The target is a (2Fe-2S) ferredoxin domain-containing protein from Chloroflexota.

Target sequence: MTDETNEDLSEARAEAERRGVGDYGRHVFICTGPDCTTPEEGTAAWTRLKRAVGELNARDDEPPIYRTKVGCLRICESGPVAVVYPEGRWYAGLDPEALDRVIAEDLGEGRPVPEHLIGENPLSLED

Starting minibinder sequence: PSFEFNEDGAVIRVEIDRQVDTPEAVDVVLTMRNVDPDDANYDAAMAANYIRADNGYPRAKYPKLQISPSQEGDAVRARLRFIRRPQ

All structures and effects described here are computed, and none was measured by experiment.

What do A53T and R59V do to the starting binder?

Prediction: The candidate ranks worse. On the binder's helix, Thr53 lies against target Glu17 and Arg18 as alanine did. In a loop, Val59 gives up the contacts that arginine made with target Asp23 and Pro64, and binder Asp43 loses its salt bridge to target Lys50. Valine's short reach may be responsible, though the changes are not tested separately.

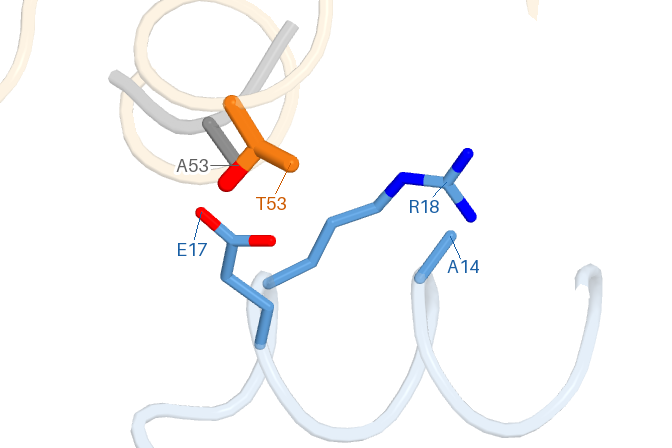
A53T near target Ala14, Glu17 and Arg18, with the old side chain gray, the new one orange and target residues blue. Dashes in these pictures mark polar contacts in a single prediction; the text follows the consensus of the predictions, so the two can differ.

How does the binder fare with N49A and L65R?

Prediction: The pair is disfavored by the calculation. Helix residue Asn49 only grazes target Arg18 and Arg19, and strand residue Leu65 only grazes target Asp60. The candidate cannot be placed reliably on the target, so there are no new contacts to interpret.

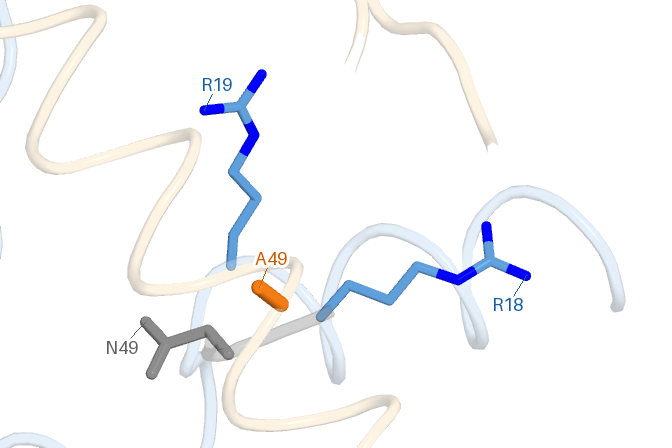
N49A near target Arg18 and Arg19, with the variant laid onto the earlier design's pose.

What about N49H alone?

Prediction: Predicted affinity falls, and the binding position is again uncertain. Asn49 may matter more than its faint contacts suggest, but they do not explain why histidine does worse.

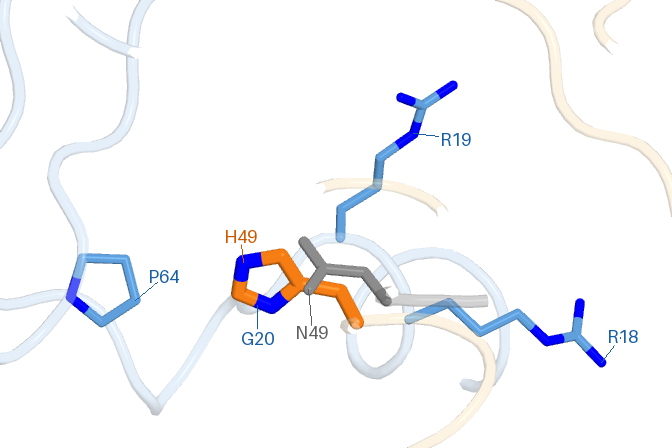
N49H with target Arg18, Arg19, Gly20 and Pro64.

What follows from N41L and Y42D, neighbors on the binder's helix?

Prediction: Together they are predicted to improve binding, and the candidate becomes the working design. Asn41 had no lasting contact, whereas Leu41 rests against Gly54, Glu55 and Ala58 on a target helix, where the small glycine and alanine leave room for a nonpolar side chain.

Tyr42 lay against target Lys50, Gly54 and Arg67, hydrogen bonding to the last. Asp42 stays by Gly54 and forms a salt bridge with Arg67. Either change could supply the gain, which comes despite binder Asp39 and Asp43 losing interactions with target Lys50.

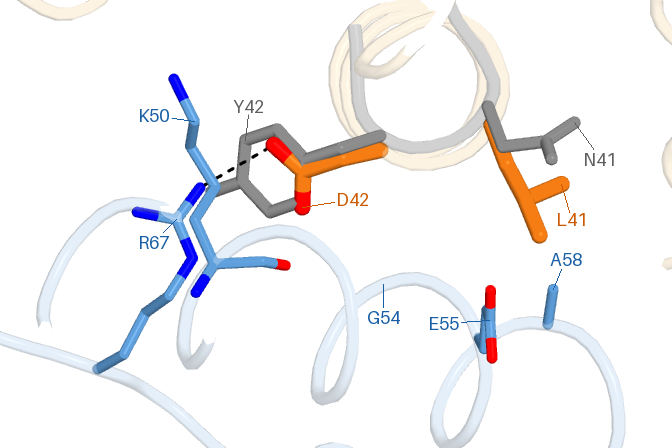
N41L and Y42D with target Lys50, Gly54, Glu55, Ala58 and Arg67.

How does L41I compare?

Prediction: It is inferior by the score. Ile41 holds none of leucine's contacts with target Gly54, Glu55 and Ala58, and binder Asp36 and Asp38 lose salt bridges to target Arg51. The two side chains are equal in size, so isoleucine's branch near the backbone probably suits this spot less well.

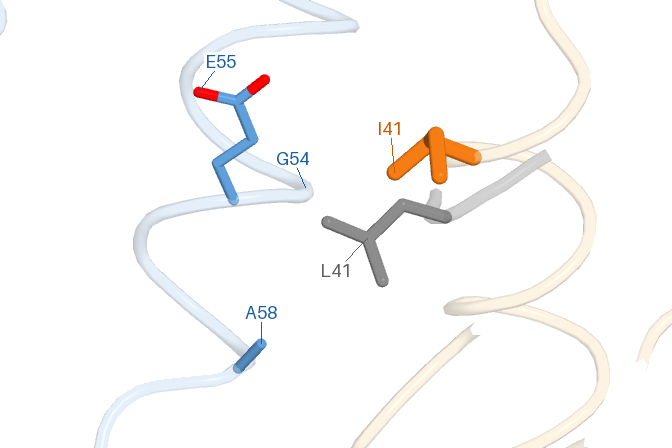
L41I with target Gly54, Glu55 and Ala58.

What is the effect of D54E, farther along the binder's helix?

Prediction: The change is predicted to impair binding. Glu54 keeps both the close contact and the salt bridge that aspartate had with target Arg18. Elsewhere, binder Ile67 meets target Ala58, while binder Asp36 loses its bridge to target Arg51. The local contacts offer no clear explanation.

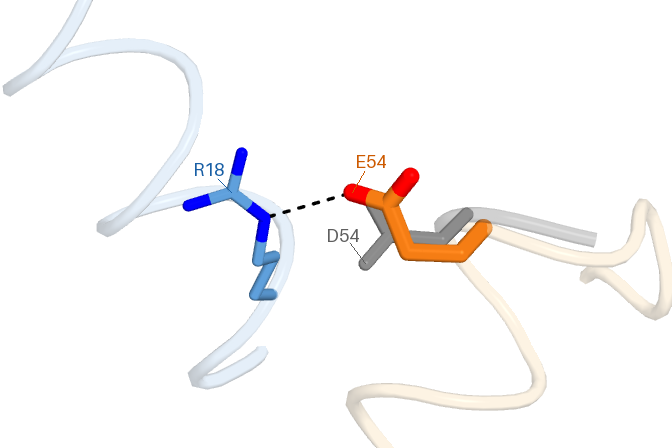
D54E with target Arg18.

What happens with P1G and A45F?

Prediction: Predicted affinity rises sharply, and both changes enter the working design. Binder position 1 stays clear of the target with either residue. On the helix, Ala45 also made no lasting contact, but Phe45 reaches target Asn57 and Pro64. Binder Leu65 gains a backbone hydrogen bond to target Asp60, while binder Glu7 loses its bridge to target Arg19. Aromatic rings sit well against proline, making Phe45 the likelier contributor, though it is not tested alone.

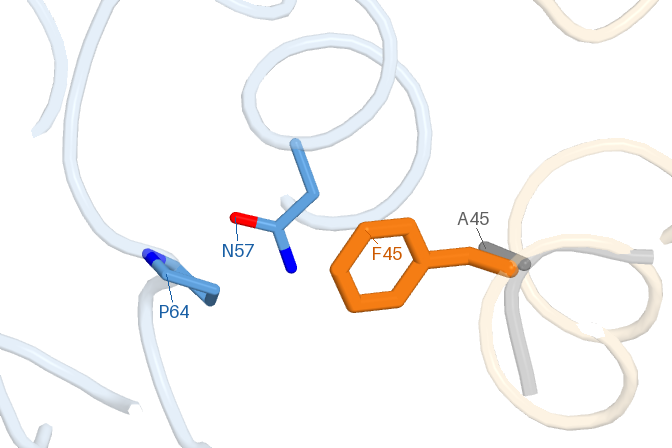
A45F with target Asn57 and Pro64.

Where do N49G and A53L lead?

Prediction: This candidate ranks far worse. In the working design, binder Asn49 hydrogen bonds to the backbone of target Arg19, while Gly49 merely brushes target Arg18. Leu53 loses alanine's fit against target Glu17 and Arg18, and binder Asp54 no longer rests against Arg18. Glycine may loosen the helix, leucine may be too bulky, or both.

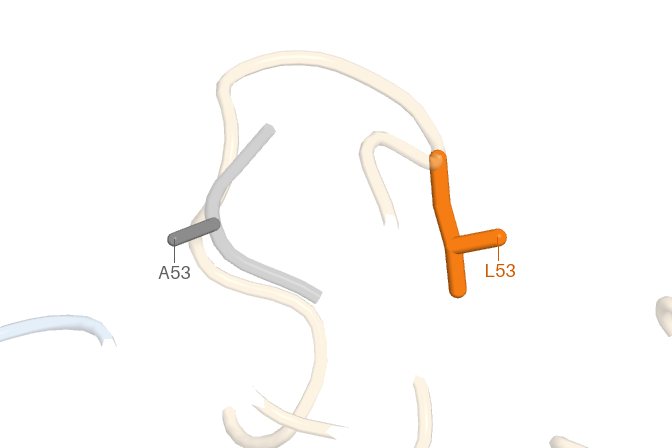
A53L, with the old binder laid onto the new pose and no target residue close enough to be drawn.

How are D38Q and F45M judged?

Prediction: The calculation disfavors them. In a binder loop, Gln38 stays against target Arg51 but trades aspartate's salt bridge for a hydrogen bond. Met45 keeps target Asn57 and touches Ala58 in place of Pro64. Losing either the charge pair or the ring against proline could account for the result.

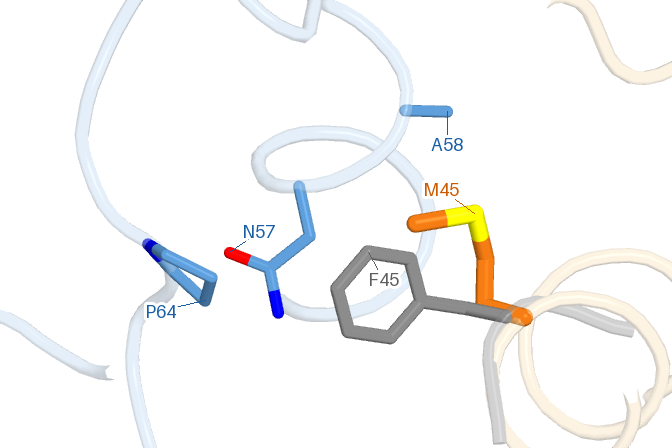
F45M with target Asn57, Ala58 and Pro64.

What comes of E7D and D43T?

Prediction: The ranking is about the same, and the working design is kept. On a binder strand, Glu7 bridges to target Lys50 and Arg67, while the shorter Asp7 reaches only Lys50. Neither Asp43 nor Thr43 holds a target contact here. Binder Asp8 also loses its bridge to target Lys69, so this charged network appears to have some slack.

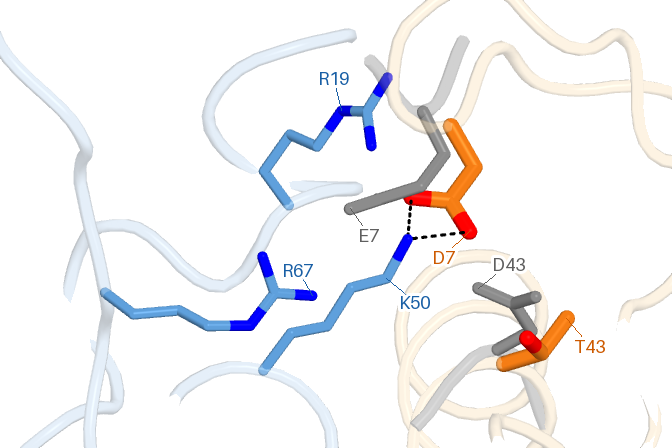
E7D and D43T with target Arg19, Lys50 and Arg67.

What does D39A do in the loop before the binder's helix?

Prediction: It is superior by the score and joins the working design. Asp39 formed salt bridges with target Lys50 and Arg51, and Ala39 nestles against those same residues. Binder Asp36 and Asp38 also lose their bridges to Arg51, but binder Asp42 gains one to Lys50 and Leu41 regains contact with target Gly54. Exposed salt bridges often contribute little, and a small neutral residue may let the helix settle better while easing repulsion among the aspartates.

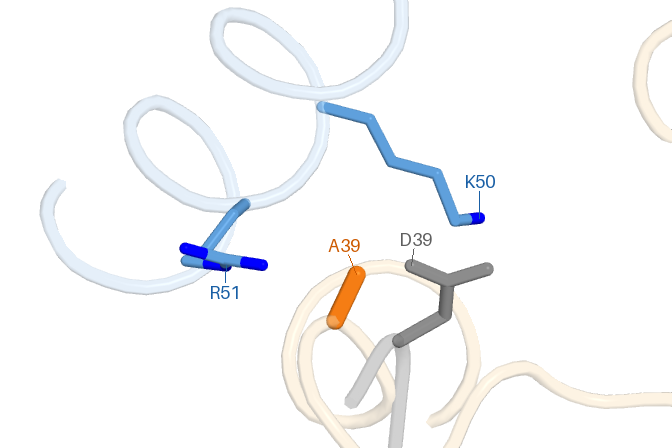
D39A with target Lys50 and Arg51.

How does the working design respond to L41Q?

Prediction: Predicted affinity drops. Binder Gln41 still meets target Gly54 and Ala58 but loses Glu55. Its polar amide is probably a poorer cover for this patch than leucine's hydrocarbon. Taken with the isoleucine result, this suggests that both shape and nonpolar character count.

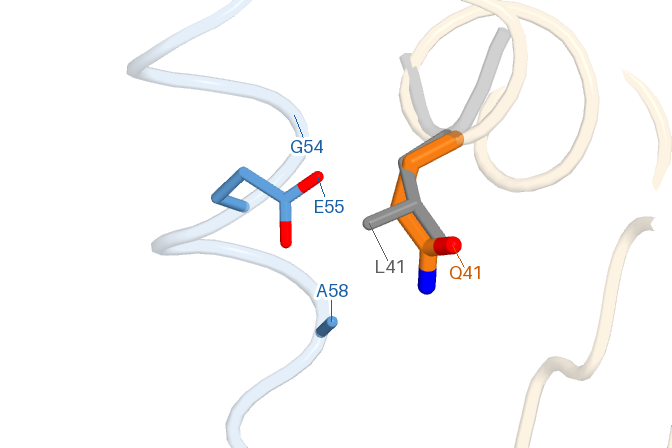
L41Q with target Gly54, Glu55 and Ala58.

What about D42E with K64E?

Prediction: The combination ranks worse. Binder Asp42 bridges to both target Lys50 and Arg67. The longer Glu42 touches Lys50, Gly54 and Arg67 but keeps only the Arg67 bridge. Strand position 64 skims target Asp60 before and after, although glutamate now puts like charges near each other. Either change could be costly.

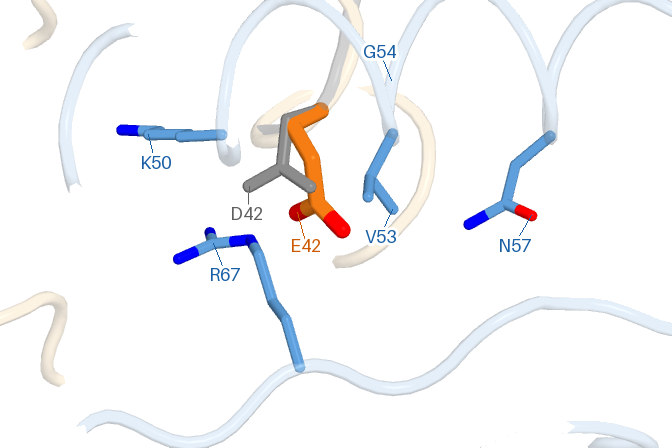
D42E with target Lys50, Val53, Gly54, Asn57 and Arg67.

And D42E with L65E?

Prediction: The pair is predicted to impair binding greatly. Glu42 again lacks the bridge to target Lys50, even as its contacts extend to target Val53. Binder Leu65 lightly touched target Ala58 and Asp60, and Glu65 holds neither. Binder Asp8 also loses its hydrogen bond to target Trp46. Since both candidates share Glu42, the steeper fall suggests that an acid is less welcome at 65 than at 64.

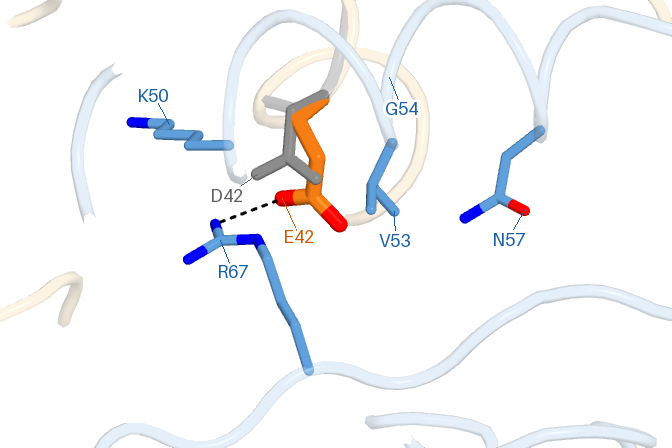
D42E in this candidate, with target Lys50, Val53, Gly54, Asn57 and Arg67.

What is the result of D42G?

Prediction: It is disfavored by the calculation. Glycine gives up the salt bridges to target Lys50 and Arg67 and only just reaches target Gly54. Binder Ala39 and Leu41 lose contacts too, though binder Asp8 picks up a bridge to Lys50. Asp42 seems to hold this end of the helix in place, and glycine's flexibility may add to the loss.

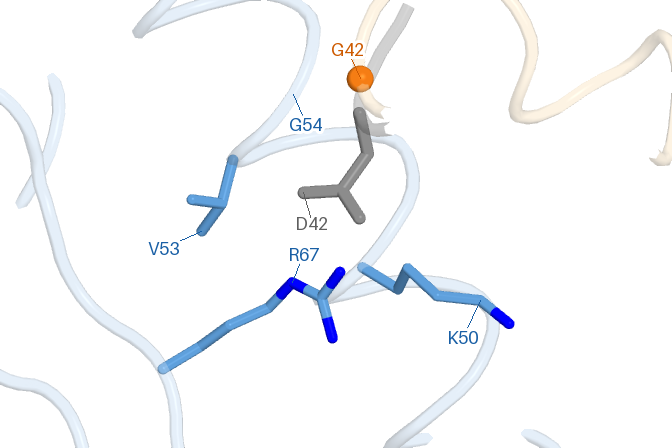
D42G with target Lys50, Val53, Gly54 and Arg67.

How does L65K turn out?

Prediction: Predicted affinity falls. Binder Lys65 loses leucine's light contact with target Ala58 and Asp60 and forms no salt bridge with that aspartate. Binder Arg52 gains a bridge to target Asp23, but binder Asp42 loses its bridge to target Lys50. Every charged replacement tried at 65 appears in a poorer candidate, so leucine may help support the binder's fold.

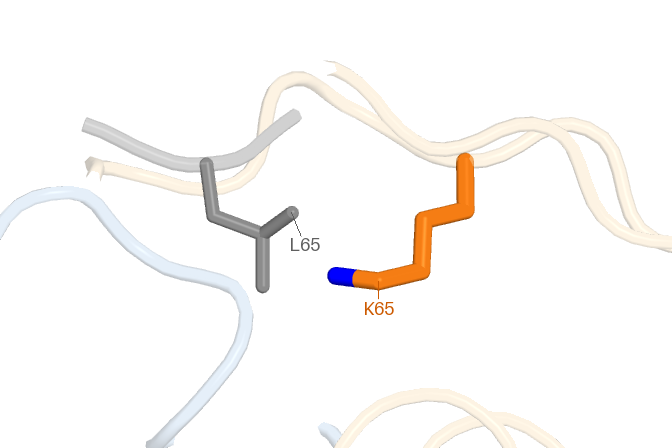
L65K, with the old binder laid onto the new pose and no target residue close enough to be drawn.

The best design overall carries P1G, D39A, N41L, Y42D and A45F. It ranks far better than the start, and its interface is predicted with confidence.

Final sequence: GSFEFNEDGAVIRVEIDRQVDTPEAVDVVLTMRNVDPDAALDDAFMAANYIRADNGYPRAKYPKLQISPSQEGDAVRARLRFIRRPQ

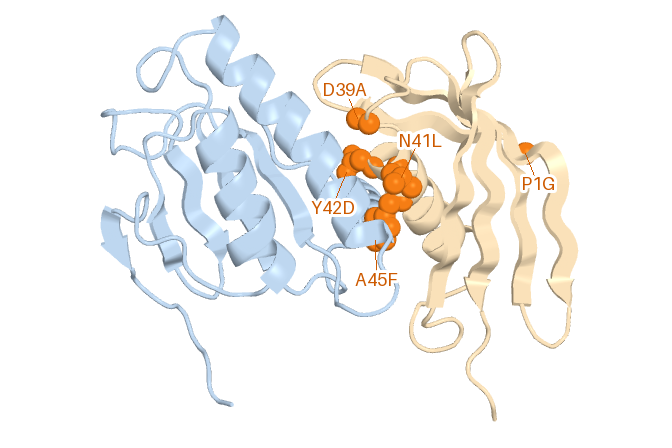
The final complex, with the target pale blue, the binder pale orange and side chains that differ from the start as orange spheres.

What does this target want from a binder?

The predictions favor a helix that combines well-fitted nonpolar side chains with selected acids. Leu41 covers target Gly54, Glu55 and Ala58, and the ring of Phe45 lies against target Asn57 and Pro64. Binder Asp42 and Glu7 pair with target Lys50 and Arg67, while small, neutral Ala39 is preferred to another acid beside target Lys50 and Arg51.

Farther along the binder, the favored design keeps Asn49 bonded to the backbone of target Arg19, Tyr50 bonded to target Glu15 and Arg19, and small Ala53 against target Glu17 and Arg18. Binder Asp54 pairs with target Arg18, and binder Arg59 with target Asp23.

Single changes argue against isoleucine or glutamine at binder position 41, glycine at 42, histidine at 49, glutamate at 54 and lysine at 65. Paired changes argue less firmly against glutamate at 42, methionine at 45, larger residues at 53, valine at 59 and other charges at 65.